Designing a nanobody against an anti-sigma factor antagonist

How does a binder grip a surface that mixes opposite charges with greasy side chains? This site on an anti-sigma factor antagonist from Micrococcales has a helix bearing an arginine and acidic residues, beside a strand offering hydrophobic side chains and polar backbone. Covering the greasy parts sheds water favourably, but polar groups buried along with them need new partners.

Target sequence: MGRLRPRGVERDHPGRALSWPQGPVHRRKADRPVNLTVTSGSAYAVIALEGRLTAPGVPRLRSAISELVDGGSNRVVIDLAGTEFVDSSGLGALIGGLKSARLAGGDLRIARVTEPVRRVLKLTNLDRVLREYDTVEAAFDER

Starting nanobody (VHH): EVQLVESGGGVVQPGGSLRLSCVASRIISSGSSMAWYRQTPGNQRDWLATILSDGYLIYADSVKGRFTVSRDNAKNTVYLQMNSLRPEDTALYYCRDSKRGYWGQGTLVTVSS

Co-folded model of the target and the binder:
């Protein structure tokens, strides 16, 4: 059985309609697209990510960035405090968003980067183009 | 070719509710993302909400909790339910097919006493 959709732990399943109380937000994290929350402001917008930034979640992130930029919010902060893994598709989405924001006269910056994600940025030399900040507020610190 | 027509705009008092509709001229069953925007004179359009092809909903913080997007694929229609309206919600409201970049012509919402 070399397949891998491991798993985990979880909530509603076929022979597993066990229904034992699980209390948690218990889901198969590896199977789930990243979740996001968008906060728009006059100075910048924030996209907060929760979960793994991998191929299944890329359409969500690309859409959020595109809608913000097309709507005139060209200064975007990606809050990565809830993200401890990113793959090449996720990196591509961040770089594509950076390009979009800059073409619109703004920028895309990352904040609250976790150590595993920071290591990936350094190994790929993307830390030179994606500016990271310790806090969301510092990313476009303009009063 | 897809054309988008918004409707349901009107005049409401603060605290009121209004439901907007966006009807597409052809079935967009193949997974288009649909978005709502609004615009006041002299300003760029503000993005409000998007419903992705997989049903995932994204709201701008300014409307989260007050506005709800839903979709009826059988009618090629996306809805924007607006509750707890405020005078600053007065604007021309647009829907957009984000995949193809089509815009509707807009429907006016005025929130005033």
């Amino acid at each position: 059985m070399g397949r891998l959709r491991p798993r985990g732990v979880e909530r509603d399943h076929p022979g597993r309609a066990l229904s034992w109380p699980q209390g948690p937000v218990h889901r198969r994290k590896a199977d789930r697209p990243v979740n996001l929350t968008v906060t728009s402001g006059s100075a910048y917008a924030v996209i907060a990510l929760e979960g793994r930034l991998t191929a299944p979640g890329v359409p969500r992130l690309r859409s959020a960035i595109s809608e913000l930029v097309d709507g005139g919010s060209n200064r975007v902060v990606i809050d990565l405090a809830g993200t401890e893994f990113v793959d090449s598709s996720g990196l591509g989405a961040l770089i594509g968003g950076l390009k979009s924001a800059r073409l619109a006269g703004g920028d895309l910056r990352i904040a609250r980067v976790t150590e595993p994600v920071r290591r990936v940025l350094k190994l790929t030399n993307l830390d030179r183009v994606l500016r990271e900040y310790d806090t969301v507020e510092a990313a476009f610190d303009e009063r | 070719e897809v054309q988008l027509v918004e409707s349901g705009g009107g005049v409401v008092q603060p605290g009121g509710s209004l439901r907007l509709s966006c009807v597409a001229s052809r079935i967009i069953s193949s997974g288009s993302s649909m978005a709502w925007y609004r615009q006041t004179p002299g300003n760029q359009r503000d993005w409000l909400a998007t419903i992705l092809s997989d049903g995932y909903l994204i709201y701008a913080d300014s409307v989260k909790g007050r506005f709800t997007v839903s979709r009826d694929n059988a009618k090629n229609t996306v809805y924007l339910q607006m509750n707890s309206l405020r005078p600053e919600d007065t604007a021309l409201y647009y829907c957009r097919d984000s995949k193809r970049g089509y815009w509707g012509q807009g429907t006016l919402v005025t929130v005033s006493s």

All structures here are computed, as is every verdict on binding, and none is measured. Residues are numbered sequentially along each chain, without an antibody scheme. Substitutions are always in the binder, and each trial is made on and compared with the template, the best design so far.

Q: S to P at position 53, in CDR2: keep or toss, binding-wise?

A: Keep; predicted binding improves. Neither serine nor proline holds a contact with the target, so contacts do not explain the gain. Proline restricts the backbone and may steady its neighbours: binder L52 lies against target R60 and S63, and binder D54 forms a salt bridge with that same arginine. P53 joins the template.

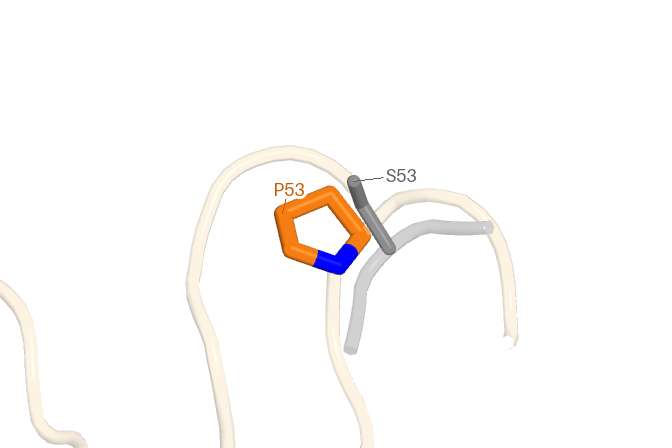
S to P at position 53, with the old side chain gray and the new one orange; target residues, blue in close-ups, are too distant to appear here. In every panel, a dashed line is a polar contact in that particular model; the description keeps to bonds found in a majority of the models.

Q: Is a variant with T to R at position 50 and Y to Q at position 56, both in CDR2, affinity-enhancing, affinity-reducing or neutral?

A: Strongly affinity-reducing, by prediction. In the template, T50 only grazes target S63 and E67. Binder Y56 does much more, hydrogen-bonding to target N35 and the L36 backbone while resting against L36 and R60. The variant cannot be placed reliably on the target. Crowding by arginine or loss of the ring could each be responsible.

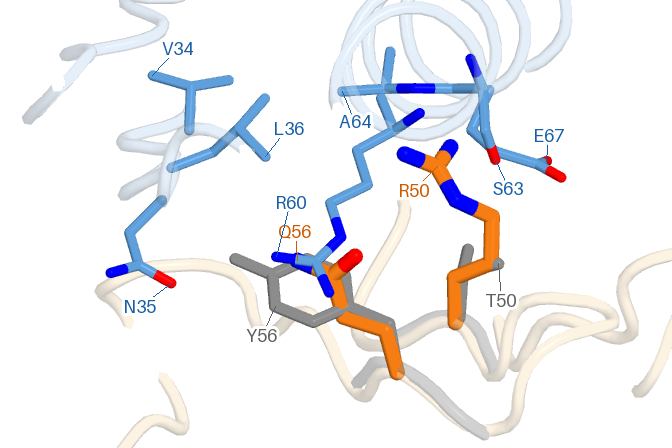
T to R at position 50 and Y to Q at position 56, overlaid on the template's pose near target N35, L36, R60, S63 and E67.

Q: Are A to L at position 35, in CDR1, and Y to S at position 56 together favourable or unfavourable for binding?

A: Very unfavourable in the model, which finds no dependable binding arrangement. Binder A35 just brushes target E67, and leucine may be too bulky there. Serine keeps a hydroxyl at position 56 but probably cannot reach the target strand as tyrosine does. The two effects cannot be separated.

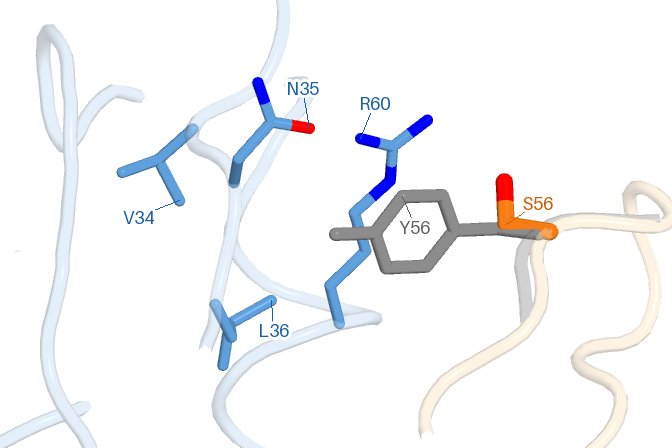
Y to S at position 56, overlaid on the template's pose beside target V34, N35, L36 and R60.

Q: Should I prioritize S to T at position 33, in CDR1, with R to N at position 100, in CDR3, when choosing binders to make?

A: Yes; predicted binding rises greatly. Binder S33 skims target S63, and threonine skims both S63 and E67. Position 100 has no lasting contact before or after, while binder Y56 now also nestles against target N35. These small changes hardly explain so large a gain, and neither substitution can take sole credit. Both enter the template.

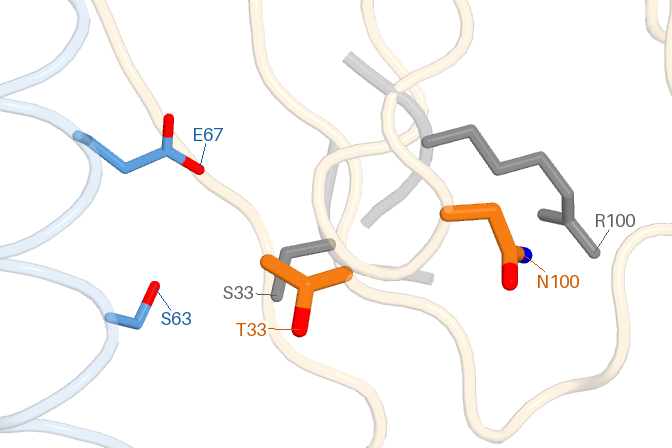
S to T at position 33 and R to N at position 100, with target S63 and E67.

Q: Consider L to F at position 52, in CDR2, with S to P at position 98, in CDR3. Does the pair raise, lower or preserve binding?

A: It lowers computed binding sharply, leaving the binder's placement uncertain. In the template, L52 fits against target P59, R60 and S63, and binder S98 hydrogen-bonds to target E67. Phenylalanine may be too large for leucine's place on the helix, while proline removes the hydroxyl and constrains the loop. Either could do the damage.

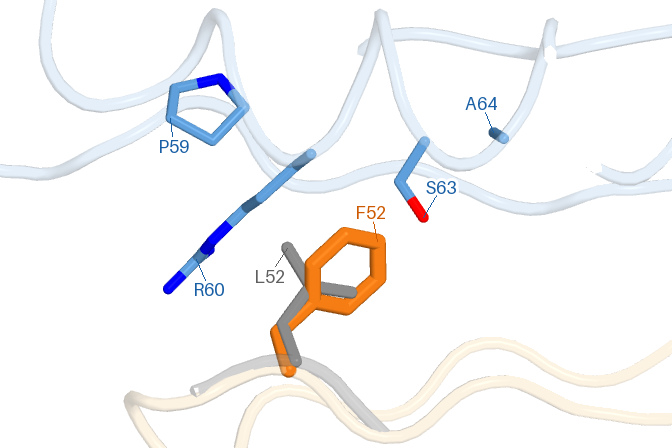
L to F at position 52, overlaid on the template's pose against target P59, R60, S63 and A64.

Q: Is the interaction likely to be reinforced by Y to L at position 59, in CDR2, with R to L at position 96, in CDR3?

A: No, it is predicted to be badly undermined, and no trustworthy complex emerges. Binder Y59 makes only glancing contact with target V38, whereas binder R96 forms salt bridges with target E67 and D70. Leucine cannot pair with these acids, which makes position 96 the likelier culprit, though it is not tested alone.

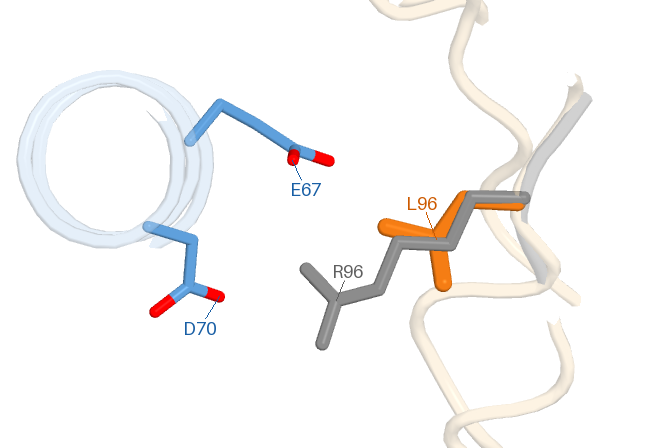
R to L at position 96, overlaid on the template's pose with target E67 and D70.

Q: T to R at position 50 plus S to N at position 98: keep or toss?

A: Toss; modelled binding is much worse, with no clear docking position. Both template residues sit by target E67, T50 touching it lightly and S98 hydrogen-bonding to it. Arginine might seem a natural partner for glutamate, but it needs room. Asparagine can donate a hydrogen bond, though perhaps not with serine's geometry.

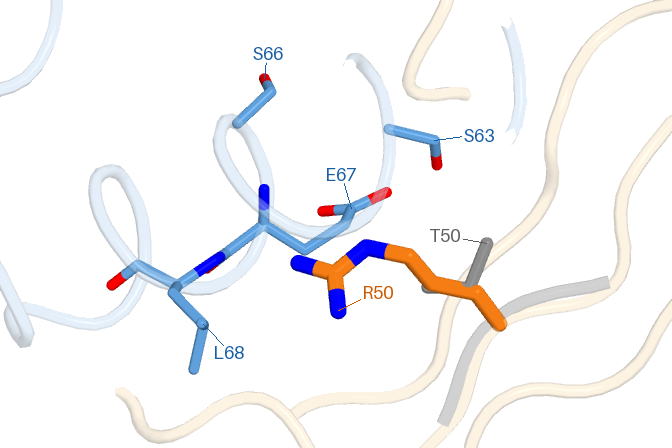
T to R at position 50, overlaid on the template's pose near target S63, S66, E67 and L68.

Q: How would you classify Y to I at position 56 with S to W at position 98: affinity-enhancing, affinity-reducing or neutral?

A: Affinity-reducing, by a wide predicted margin. Isoleucine is hydrophobic but cannot supply tyrosine's hydrogen bonds to target N35 and L36. Tryptophan puts a large ring system where a small hydroxyl meets target E67. Both strand and helix contacts may suffer, although the variant's structure is too uncertain to show this.

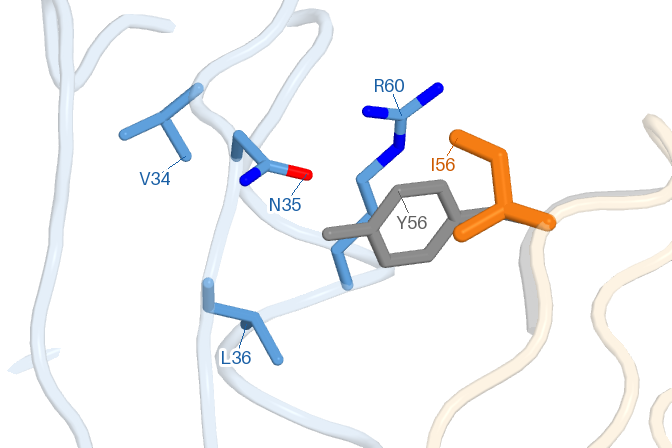
Y to I at position 56, overlaid on the template's pose beside target V34, N35, L36 and R60.

Q: Is D to N at position 54, in CDR2, with S to A at position 98 favourable or unfavourable?

A: Highly unfavourable for expected binding, and the model settles on no reliable fit. Asparagine gives up the charge that pairs with target R60, and alanine gives up the hydroxyl that bonds to target E67. Since neither adds much bulk, the result suggests that at least one of these polar links matters.

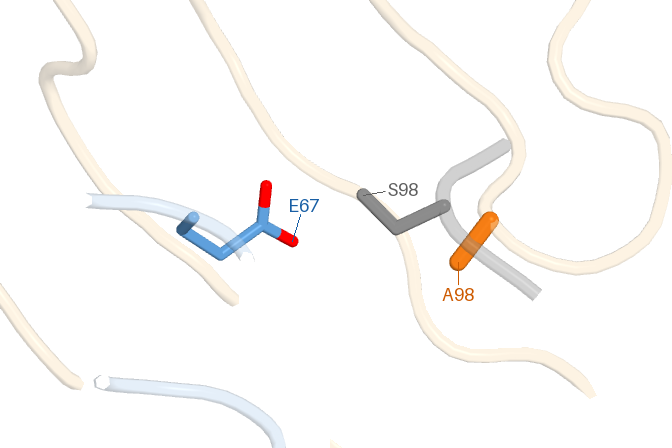
S to A at position 98, overlaid on the template's pose with target E67.

Q: Does R to V at position 96 with S to N at position 98 deserve priority among binders to make?

A: No; predicted binding falls steeply, and the variant has no convincing placement. Valine cannot replace the salt bridges to target E67 and D70, and asparagine alters another partner of E67. The acidic end of the helix is plausibly left poorly matched, though each substitution's share is unknown.

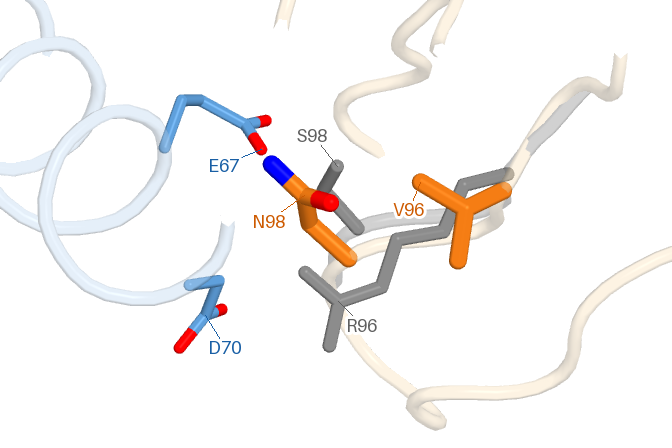
R to V at position 96 and S to N at position 98, overlaid on the template's pose with target E67 and D70.

Q: Consider L to D at position 52 alone. Does it raise, lower or preserve binding?

A: It greatly lowers modelled binding, and no dependable complex remains. Leucine covers target P59, R60 and S63. Aspartate might in principle pair with that arginine, but it offers less nonpolar surface, is costly to strip of water and adds a negative charge near binder D54. This position appears to need hydrophobic packing.

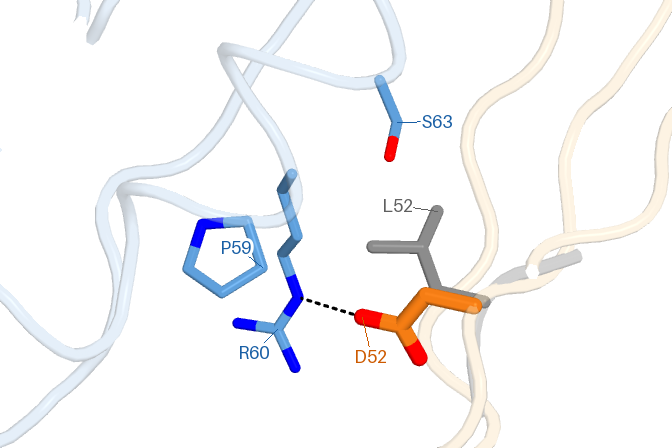
L to D at position 52, with target P59, R60 and S63.

Q: Are S to G at position 30, in CDR1, and K to S at position 99, in CDR3, likely to reinforce the interaction?

A: Yes, it is predicted to be reinforced. Neither position keeps in contact with the target, before or after, but binder T50 now presses against target E67. An indirect adjustment of the loops is possible, without evidence as to which substitution drives it. G30 and S99 both join the template.

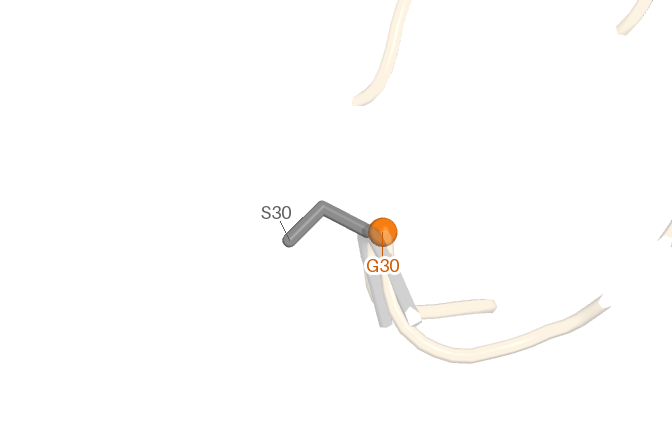
S to G at position 30, with no target residue near enough to draw.

Q: Y to L at position 56 and I to L at position 58, both in CDR2: keep or toss?

A: Toss; computed binding worsens severely. Binder L56 loses the hydrogen bonds to target N35 and L36 and scarcely reaches R60. Position 58 still meets target L36 but trades A64 for R60 and S63. The binder shifts, so that its W47 leaves target L68 and its T50 loses both a hydrogen bond and packing with target E67. Hydrophobic character alone seems insufficient to hold this region in register.

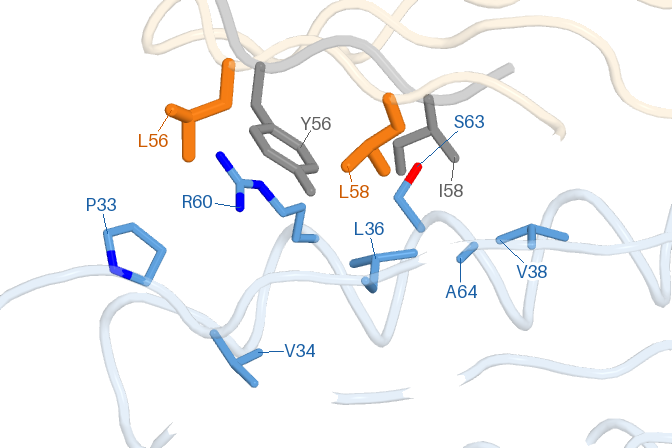
Y to L at position 56 and I to L at position 58, with target residues including L36, V38, R60, S63 and A64.

Q: Is Y to Q at position 56, by itself, affinity-enhancing, affinity-reducing or neutral?

A: Strongly affinity-reducing in the prediction. Glutamine lies against target R60 and hydrogen-bonds to it, but the links to N35 and L36 vanish. As the binder moves, its Q44, I58 and D61 gain contacts with target G72, R60 and T37 respectively, while its W47, T50 and L52 lose packing against target L68, E67 and S63. This trial isolates position 56 and suggests that tyrosine's ring and hydroxyl together anchor the binder to the strand, consistent with the serine, isoleucine and leucine variants.

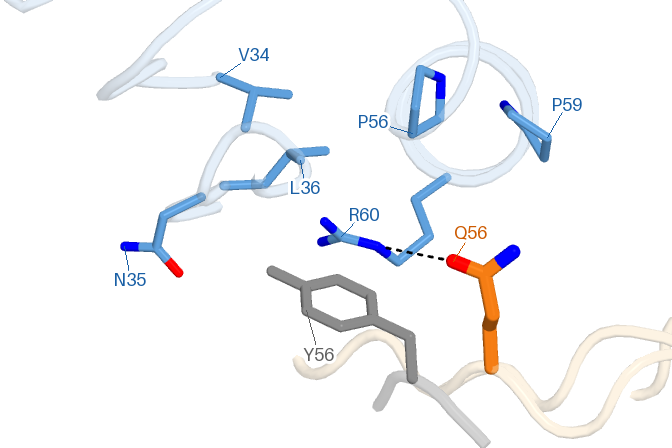
Y to Q at position 56, with target V34, N35, L36, P56, P59 and R60.

Q: Is T to D at position 50 favourable or unfavourable for binding?

A: Very unfavourable by computation, with no credible bound arrangement. The template's T50 hydrogen-bonds to target E67 and sits snugly against it, so aspartate probably sets one negative charge against another. Arginine also fares poorly here, though only in paired substitutions, which fits a preference for a small, neutral hydrogen-bond donor.

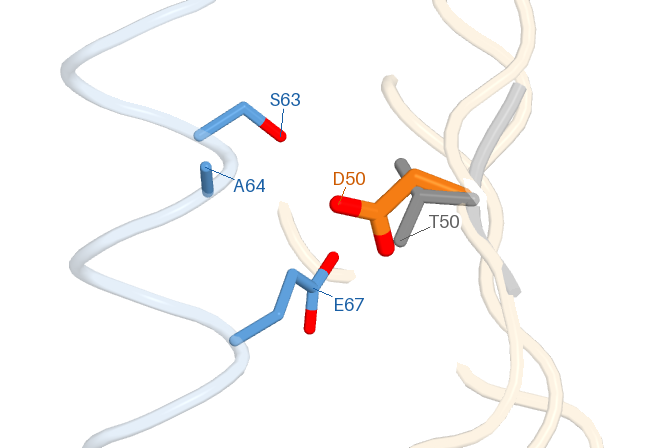
T to D at position 50, overlaid on the template's pose near target S63, A64 and E67.

The best design carries S to G at position 30, S to T at position 33, S to P at position 53, K to S at position 99 and R to N at position 100. It is predicted to bind far better than the start, and its interface is modelled with confidence.

Final sequence: EVQLVESGGGVVQPGGSLRLSCVASRIISGGSTMAWYRQTPGNQRDWLATILPDGYLIYADSVKGRFTVSRDNAKNTVYLQMNSLRPEDTALYYCRDSSNGYWGQGTLVTVSS

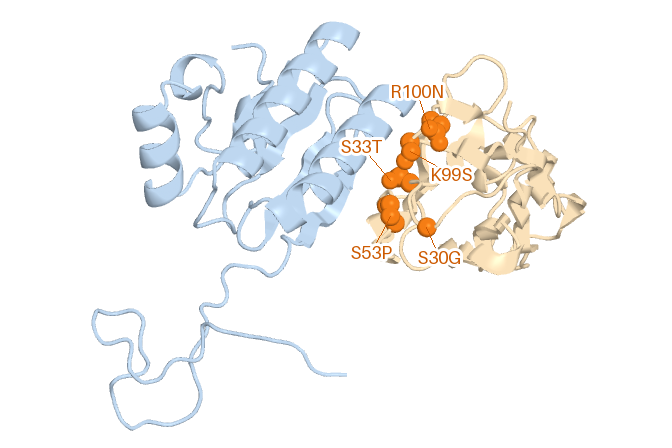
The whole final complex, with the target pale blue, the binder pale orange and side chains that differ from the start as orange spheres.

What, then, does this target want? Along its strand, the predictions favor a tyrosine at binder position 56, able both to pack and to hydrogen-bond. Around target R60, they favor an aliphatic binder L52 beside an acidic D54. At target E67 and D70, they favor a positive binder R96, with the small hydroxyl side chains of T50 and S98 also bonding to the glutamate. Single substitutions support positions 50, 52 and 56, while the case for 54, 96 and 98, and for the hydrophobic I58, rests on contacts and paired changes. Framework Y37, W47 and D61 complete the modelled interface but are untested.

The predictions disfavor replacing binder Y56, putting an acid at position 50 or 52, and combinations that remove or enlarge the partners of target E67. They favor keeping this core and varying nearby loop positions that touch the target lightly or not at all.